Substitutions in a minibinder against a Pseudomonas DUF4123 domain-containing protein

The target was a DUF4123 domain-containing protein from Pseudomonas, or possibly one domain of it.

Target sequence: MHDSQSRMSAMEKPIQSPFEQAPNPHLRCVILEATADPDLHRWLYQLAPDGIPQWAPLFLDTPYHSLADQGPALVMSNTSDQWSDYANALLSQSDAGCILYLESAQHWQAAIEHCQSLLSVRTEEHPDQLMRFFEPRWLEPLLMALSEGEKQAFLGPFSGLAWRNELGWRYTERNQPWDGTVQEPGWLWLGQQRRQEMERARLRLLAAEMAEGYRSVIDSSPAEEFVFTQLSNAYAAGVTQKAQYERWLRLTLSQGTQFWQSKPVNSILARQDLAISTKLDELESLSS

Starting sequence of the 64-residue minibinder: MDDKDFEIILELFRKDLEKFKKLAFEMTKEEIKEFIIKAFDREDIKTAYEFIRLYYYFERYRRR

Computed backbone of the complex, before any changes:
């Protein structure tokens, strides 16, 4: 377990707010989407300091073009303090988008095409499955599951990438020069094994969040490893949602780390005819 | 952009697409920005997005 935790820490480091202290001197681009604010495009134009803002609708010219109006927008940095304040407010919310650092404006077209190449990933079942790589809830687990070479390919023309999770700002950067290639959509393989690695990474991130929230009632050290073990047990039992994981953790803290292995509890968990939420209702009823 | 100019451009956009395309192609960046903002101000979200999309394709044509 220490090796997995050390690897995660070494790959994606915590930083101060990029809007207070930039982790990278290059041009700050952002990906934002109207789902974070339905007025996004209004503010994009209204807060542009000179003329038309430099941006691209990432879904345009892709299979997702019918969703382009409210889809992800890649926005080039500008000098407007008001735009920076607006972007900061949105990007400080979980899952709103990310920051990408571009070495030169000359790479702008390659940056657009690169981002578009990441929107479609290849799986065993589908040659072009949508991947919302710019949302931190997908971005961070994906980065944790990629090899170093794949991470460099993921960054493409960008020299660095920042995002916010529930615990703060995170950052990663190139450690090899960009080779100048723009890859075709579907270059990134997201098969079943990698998806399982991503789910394990999501559990690690959730465990870190919950360990912070439940620190005062967790006796084990490190608290994050304790929580990760318990969430792994929940995952094996069929839990999939954050609220359900929290219910499981509360049962663990009140009933003991092996509560799920008892005969009555295990029998409930084995029921294929019950939704996981109903199973949790039953388990909570036993503890009362 | 005053309301009269906005309405003229909007009527062309809705009723004479070929004249609208010629006008839009000749508009300055500030005029395009002002038209989009005015469409949002009037809560005409559909017009705003349609113009944004159309202008994005025009800008690609100008660059090529």
């Amino acid at each position: 377990m220490h090796d997995s935790q050390s690897r995660m820490s070494a790959m994606e480091k915590p930083i101060q707010s990029p809007f207070e202290q930039a982790p990278n001197p290059h041009l700050r681009c952002v990906i934002l989407e109207a789902t974070a604010d339905p007025d996004l495009h209004r503010w994009l134009y209204q807060l542009a300091p000179d003329g038309i803002p430099q941006w691209a609708p990432l879904f345009l010219d892709t299979p997702y073009h019918s969703l382009a109006d409210q889809g992800p927008a890649l926005v080039m940095s500008n000098t407007s303090d008001q735009w920076s304040d607006y972007a900061n407010a949105l990007l400080s919310q979980s899952d709103a988008g990310c920051i990408l650092y571009l070495e030169s404006a000359q790479h702008w077209q390659a940056a657009i095409e690169h981002c578009q190449s990441l929107l479609s990933v290849r799986t065993e079942e589908h040659p072009d499955q949508l991947m919302r790589f710019f949302e931190p809830r997908w971005l961070e687990p994906l980065l944790m599951a990629l090899s170093e070479g794949e991470k460099q390919a993921f960054l493409g023309p960008f020299s660095g990438l920042a995002w916010r999770n529930e615990l703060g700002w995170r950052y990663t950067e190139r450690n090899q020069p960009w080779d100048g290639t723009v890859q075709e959509p579907g270059w990134l393989w997201l098969g079943q094994q990698r998806r399982q690695e991503m789910e394990r990474a999501r559990l690690r991130l959730l465990a870190a969040e919950m360990a912070e929230g439940y620190r005062s009632v967790i006796d084990s050290s490190p608290a994050e490893e304790f929580v990760f073990t318990q969430l792994s047990n929940a995952y094996a039992a069929g839990v999939t949602q954050k609220a359900q994981y929290e219910r499981w953790l509360r049962l663990t803290l009140s009933q003991g780390t092996q509560f799920w292995q008892s005969k009555p509890v295990n029998s409930i968990l084995a029921r294929q005819d019950l939704a996981i939420s109903t199973k949790l209702d039953e388990l909570e009823s036993l503890s009362s | 952009m005053d309301d009269k100019d906005f309405e003229i451009i909007l009527e062309l956009f809705r009723k004479d697409l070929e004249k609208f395309k010629k006008l839009a192609f000749e508009m300055t960046k500030e005029e395009i920005k002002e038209f989009i903002i005015k469409a949002f101000d009037r809560e005409d979200i559909k017009t705003a997005y349609e113009f944004i999309r159309l202008y994005y394709y025009f800008e690609r044509y100008r660059r090529r």

All structures and binding changes described here were computed rather than measured, and reflect how a structure prediction model judged each mutant's interface.

The first mutant, Phe40Glu, seemed in the prediction to hurt binding badly. In the starting design, Phe40 on the binder's third helix lay against the target's His41 and Arg42, and its backbone made a hydrogen bond to Arg42. With glutamate there, the binder could not be placed reliably on the target. An acid beside an arginine might look attractive, but the result suggests that this spot needs the broad, nonpolar face of a ring more than a charge that is costly to strip of water.

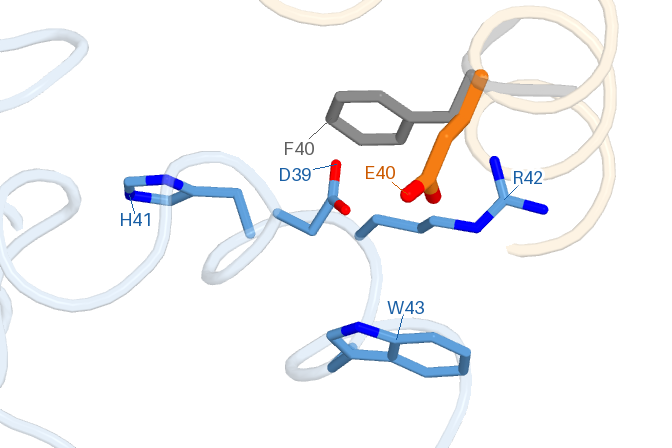
Phe40Glu laid onto the earlier design's pose, with the old side chain in gray, the new one in orange and the target's Asp39, His41, Arg42 and Trp43 in blue. Dashes in these pictures mark polar contacts in a single prediction; a bond that most other predictions lack is treated as absent in the text.

The Asp41Val and Arg53Met mutant, modelled with the target, was a weaker binder than the starting design. The binder's Asp41 had formed a salt bridge with the target's Arg42, which valine only grazed. On the fourth helix, Arg53 had paired with the target's Asp69, whereas methionine simply rested against that residue and Pro57. The backbone hydrogen bond from the binder's Phe40 also disappeared. Losing two charge pairs probably explained the decline, though their shares could not be separated.

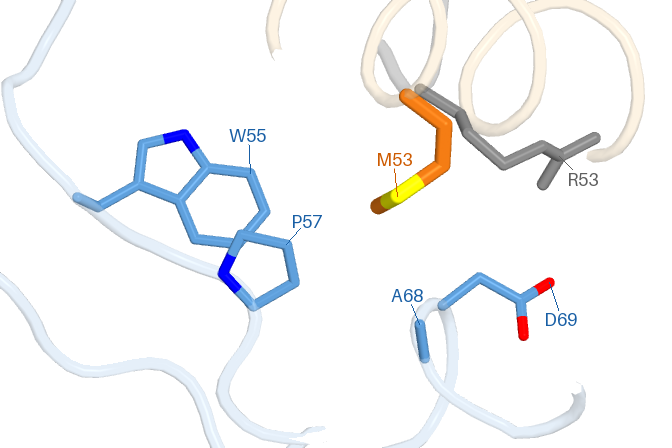
Arg53Met, with the target's Trp55, Pro57, Ala68 and Asp69.

Against the current lead, still the starting design, Ile32Val with Phe40Glu was predicted to bind far worse. The binder's Ile32 had leaned on Ile52 in a target loop, and valine offered one carbon less, but no dependable complex emerged in which to inspect it. Since Phe40Glu had done the same alone, this mutant said little about valine.

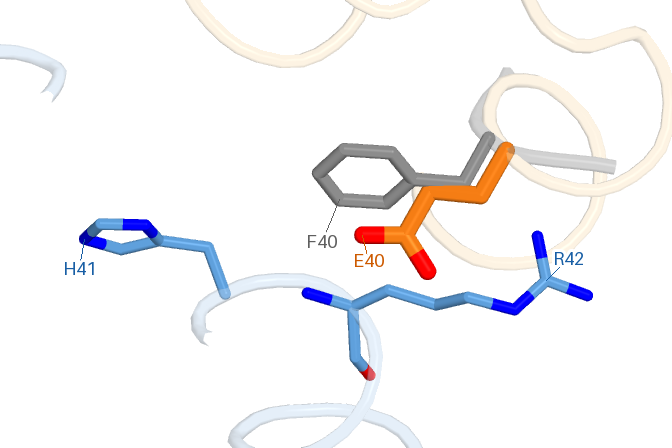
Phe40Glu laid onto the earlier design's pose, beside the target's His41 and Arg42.

With Asp41Asn and Tyr49Met, the expected affinity decreased. Asparagine kept the shape of the binder's Asp41 without its charge, and it gave up the salt bridge to the target's Arg42 for a faint contact with Gln46. Tyr49, on the binder's fourth helix, had hydrogen-bonded to the target's His41 while lying against both His41 and Asp69. Methionine retained only the packing with His41. Each substitution removed a polar interaction, and either could have been responsible.

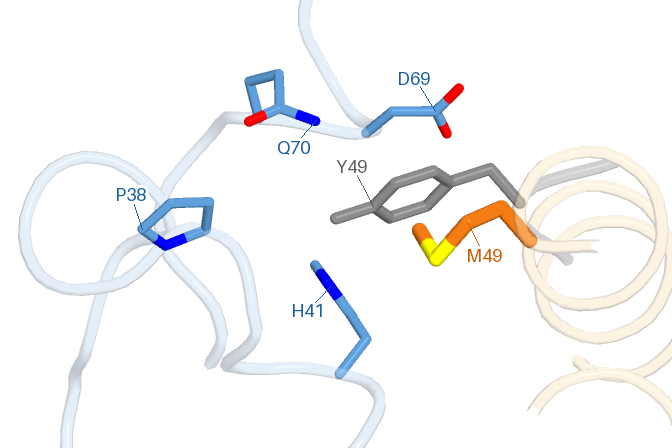
Tyr49Met, with the target's Pro38, His41, Asp69 and Gln70.

Ile52Gln in the binder came out of the calculation as strongly affinity-lowering. This fourth-helix isoleucine had sat against the target's Tyr45 and Trp55. Glutamine instead met the target's own Ile52 and hydrogen-bonded to the backbone of Pro53, and the whole binder shifted. Its Phe40 now reached the target's Tyr45, and its Ile45 reached Trp55 and Asp69, but its Lys29, Glu30 and Ile37 all lost contacts. A polar amide was apparently a poor partner for the two aromatic rings, and the rearrangement did not compensate.

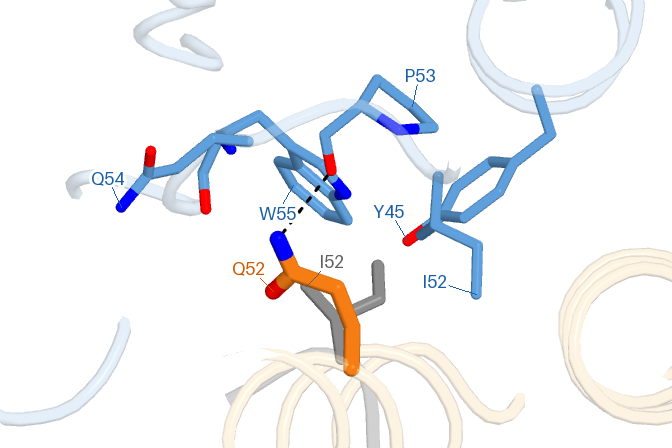
Ile52Gln, with the old binder laid onto the new pose and the target's Tyr45, Ile52, Pro53, Gln54 and Trp55 drawn.

Lys33Arg together with Tyr49Phe appeared to hurt binding in the model. The binder's Lys33, on the third helix, had hydrogen-bonded to the backbone of the target's Ala48 and lain along Gly51. Arginine stayed by Gly51 but bonded to the backbone of Tyr45 instead. Phenylalanine nestled among the target's His41, Pro57, Ala68 and Asp69 but, lacking a hydroxyl, lost the hydrogen bond to His41. Elsewhere, the binder's Arg53 gained a bond to the backbone of the target's His65, while its Glu30 lost one to that of Gly51. Broader packing did not rescue this mutant, which hinted that the tyrosine hydroxyl mattered, although the arginine could also have been at fault.

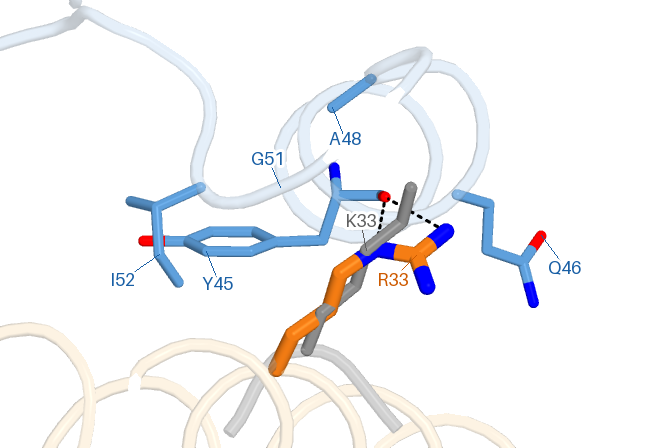
Lys33Arg, with the target's Tyr45, Gln46, Ala48, Gly51 and Ile52.

The modelled Ile32Leu mutant was a weaker binder than the current lead. Isoleucine had fitted against the target's Ile52, but leucine, equal in size and branched one carbon further out, scarcely reached it. The binder's Tyr49 picked up a hydrogen bond to the target's Gln70, evidently without making up the loss. Shape seemed to count at this small hydrophobic contact, beyond simply being nonpolar.

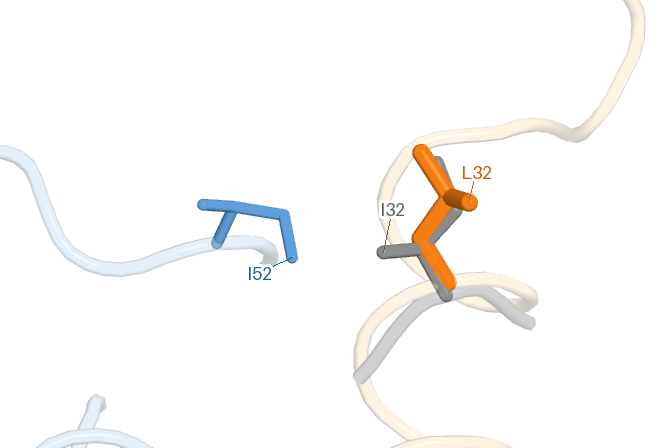
Ile32Leu beside the target's Ile52.

Compared with the current lead, Ile32Tyr with Phe40Glu was computed to bind much worse. A large ring replaced the isoleucine facing the target's Ile52, and the ring facing His41 and Arg42 was again replaced by an acid. As with the earlier mutants carrying Glu40, the model found no trustworthy placement. The glutamate sufficed to account for that, so the tyrosine could not be judged.

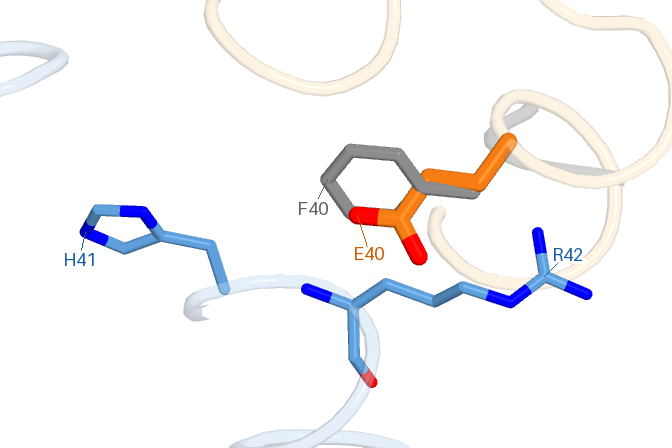
Phe40Glu laid onto the earlier design's pose, with the target's His41 and Arg42.

With Lys29Gln, the predicted affinity increased. Lys29, early in the binder's third helix, had only rested against the target's Ile52. Glutamine kept that contact, added one with Gly51 and hydrogen-bonded to the backbone of Ile52. The bond from the binder's Tyr49 to the target's Gln70 appeared here too. A neutral amide can both donate and accept hydrogen bonds, which plausibly suited the exposed backbone of this loop. This mutant became the current lead.

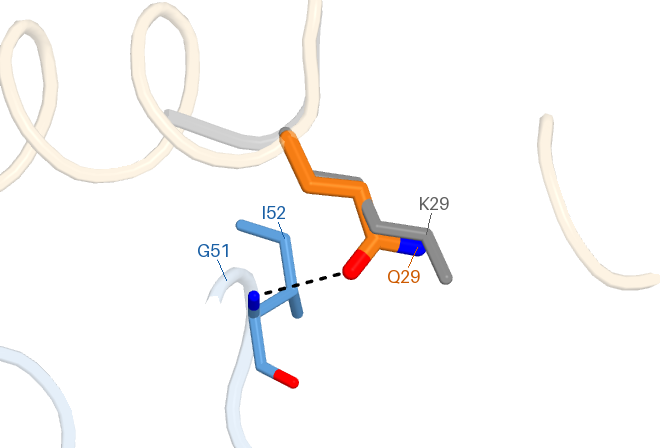
Lys29Gln, with the target's Gly51 and Ile52.

Arg60Lys was assessed by the model as affinity-preserving. Near the end of the binder's fourth helix, lysine formed the same salt bridge with the target's Asp61 that arginine had. The binder's Arg53 gained a contact with the target's Leu60 and its Tyr56 a hydrogen bond to Asp61, while the Tyr49 bond to Gln70 lapsed. Either positive side chain seemed adequate, and the current lead kept its arginine.

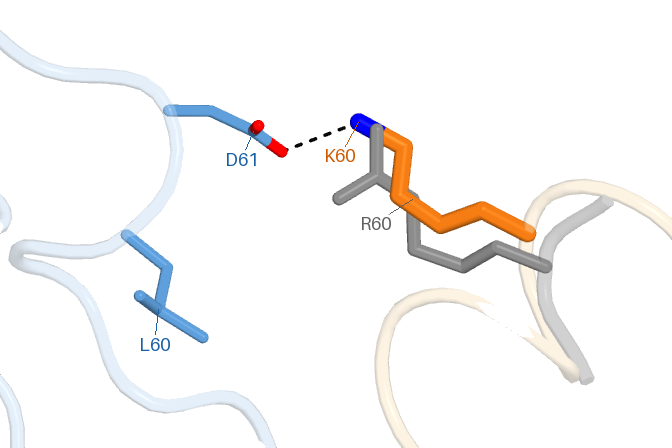
Arg60Lys, with the target's Leu60 and Asp61.

Lys33Thr combined with Tyr49Arg looked harmful to predicted binding. In the current lead, the binder's Lys33 lay against the target's Tyr45 and Gly51 and hydrogen-bonded to the backbones of Ala48 and Gly51. The shorter threonine touched Tyr45 and Ile52 but made neither bond. Arginine at the binder's position 49 exchanged the tyrosine's contacts with the target's His41, Asp69 and Gln70 for a bond to the backbone of Pro38. The binder's Gln29, Glu30 and Ile32 also lost interactions with the loop at Gly51 and Ile52. New contacts from its Glu30, Asp41 and Tyr56 apparently did not offset the disruption, which could not be assigned to either substitution alone.

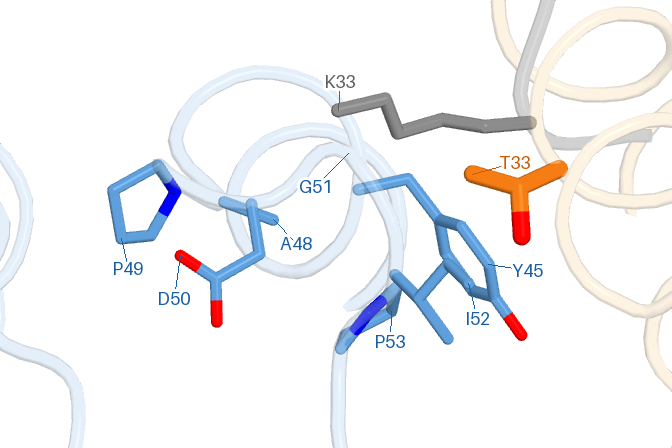
Lys33Thr, with the target's Tyr45 and the stretch from Ala48 to Pro53.

The Tyr55His mutant, in its modelled complex, was about as good a binder as the current lead. Tyr55, on the binder's fourth helix, had lain against the target's Ile52, and the smaller, more polar histidine ring did likewise. The contact seemed not to require tyrosine in particular. The substitution was not carried forward.

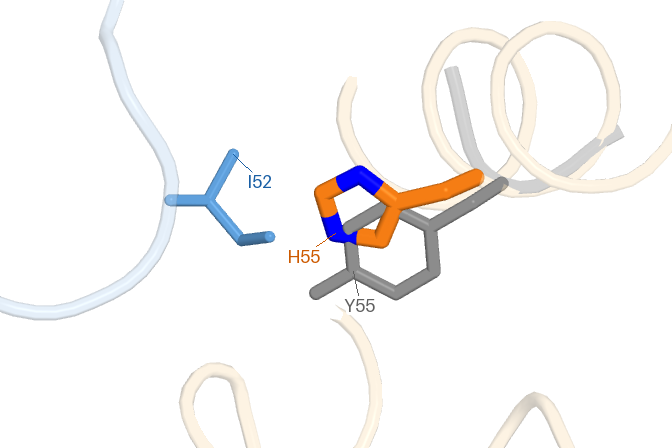
Tyr55His beside the target's Ile52.

Relative to the current lead, the binder with Ile52Val and Tyr56Lys was predicted to bind far worse. Valine shortened the side chain that met the target's Tyr45 and Trp55. Lysine, one helical turn along, put a flexible, charged chain where a ring had covered the target's Ala56, Pro57 and Leu60. The model could not settle on a bound arrangement. Weakening neighbouring hydrophobic contacts was a likely cause, but neither substitution was tested alone.

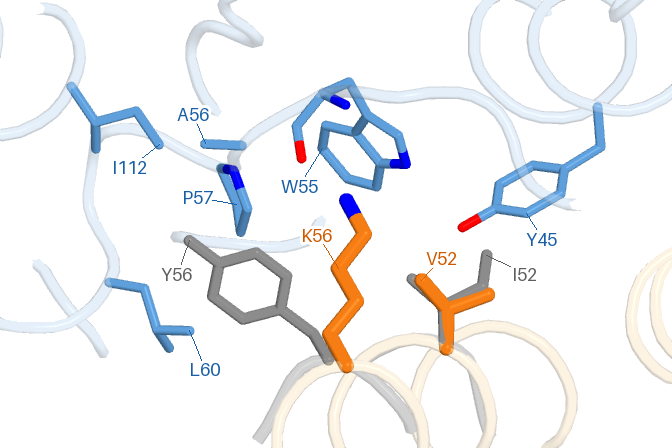
Tyr56Lys and Ile52Val laid onto the earlier design's pose, with the target's Tyr45, Trp55, Ala56, Pro57, Leu60 and Ile112.

With Ala24Leu, the expected affinity rose. This position lay on the binder's second helix, and neither residue made a lasting contact with the target, so the contacts did not explain the gain. Leucine may have improved packing within the binder, but that was conjecture. The mutant became the current lead, now carrying Gln29 and Leu24.

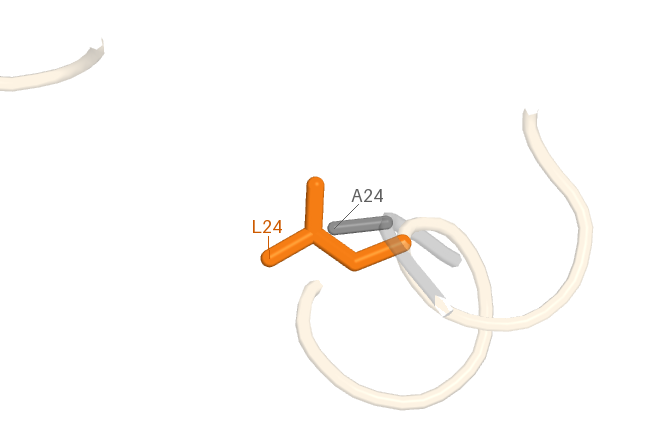
Ala24Leu, with no target residue near enough to be drawn.

Ile37Leu with Tyr55Asn was computed to be affinity-enhancing. On the binder's third helix, leucine lay against the target's Tyr45 and Gln46 just as isoleucine had. Asparagine at the binder's position 55 only brushed the target's Ile52, which the binder's Glu59 now reached. The binder's Gln29 lost its hydrogen bond to the backbone of that residue, and Lys33 lost its packing against the target's Tyr45. These changes gave no clear reason for the improvement, and neither substitution could be credited separately. Both were kept.

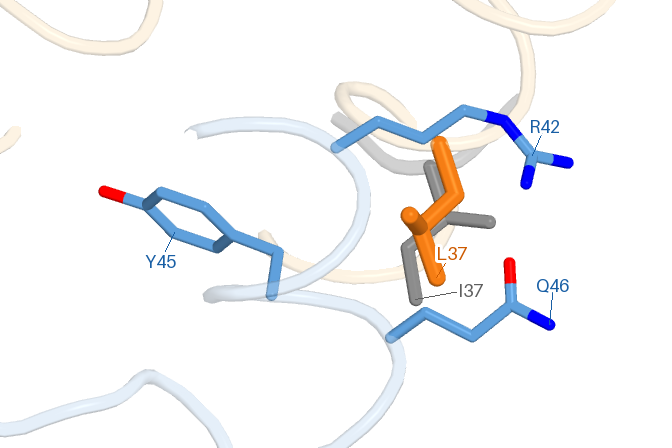
Ile37Leu, with the target's Arg42, Tyr45 and Gln46.

That mutant was the best design of the run, carrying Ala24Leu, Lys29Gln, Ile37Leu and Tyr55Asn. Its interface was modelled with confidence, and it was predicted to bind far better than the starting design.

Final sequence: MDDKDFEIILELFRKDLEKFKKLLFEMTQEEIKEFILKAFDREDIKTAYEFIRLNYYFERYRRR

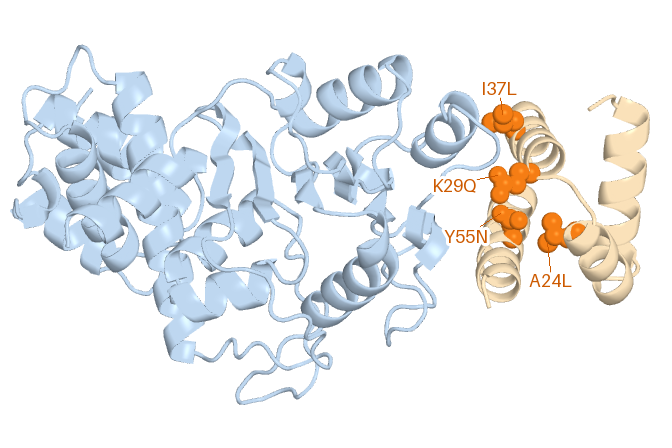
The final complex, with the target in pale blue, the binder in pale orange and the side chains that differ from the start as orange spheres.

Overall, the predictions favored a hydrophobic core supplied by the binder's third and fourth helices. The clearest preferences were for Phe40 against the target's His41 and Arg42, and for the binder's Ile52 against Tyr45 and Trp55, where an acid and an amide, respectively, were very damaging. The binder's Ile36 and Leu37 also covered the target's Tyr45, and its Tyr56 and Tyr57 covered the patch around Leu60, although none was tested alone.

Around that core, the predictions favored complementary charges: the binder's Asp41 for the target's Arg42, Arg53 for Asp69, and arginine or lysine at position 60 for Asp61. They also favored the binder's Tyr49, hydrogen-bonded to the target's His41 and Gln70, and its Lys33, reaching the target's backbone. The evidence for Asp41, Arg53, Tyr49 and Lys33 came only from double mutants. Facing the target's Ile52, glutamine was preferred to lysine at binder position 29 and isoleucine to leucine at 32, while position 55 tolerated smaller polar residues. Away from the interface, leucine was preferred to alanine at 24. The changes to avoid, on these predictions, were putting polar or charged groups into the hydrophobic core, removing the salt bridges and giving up the tyrosine at position 49.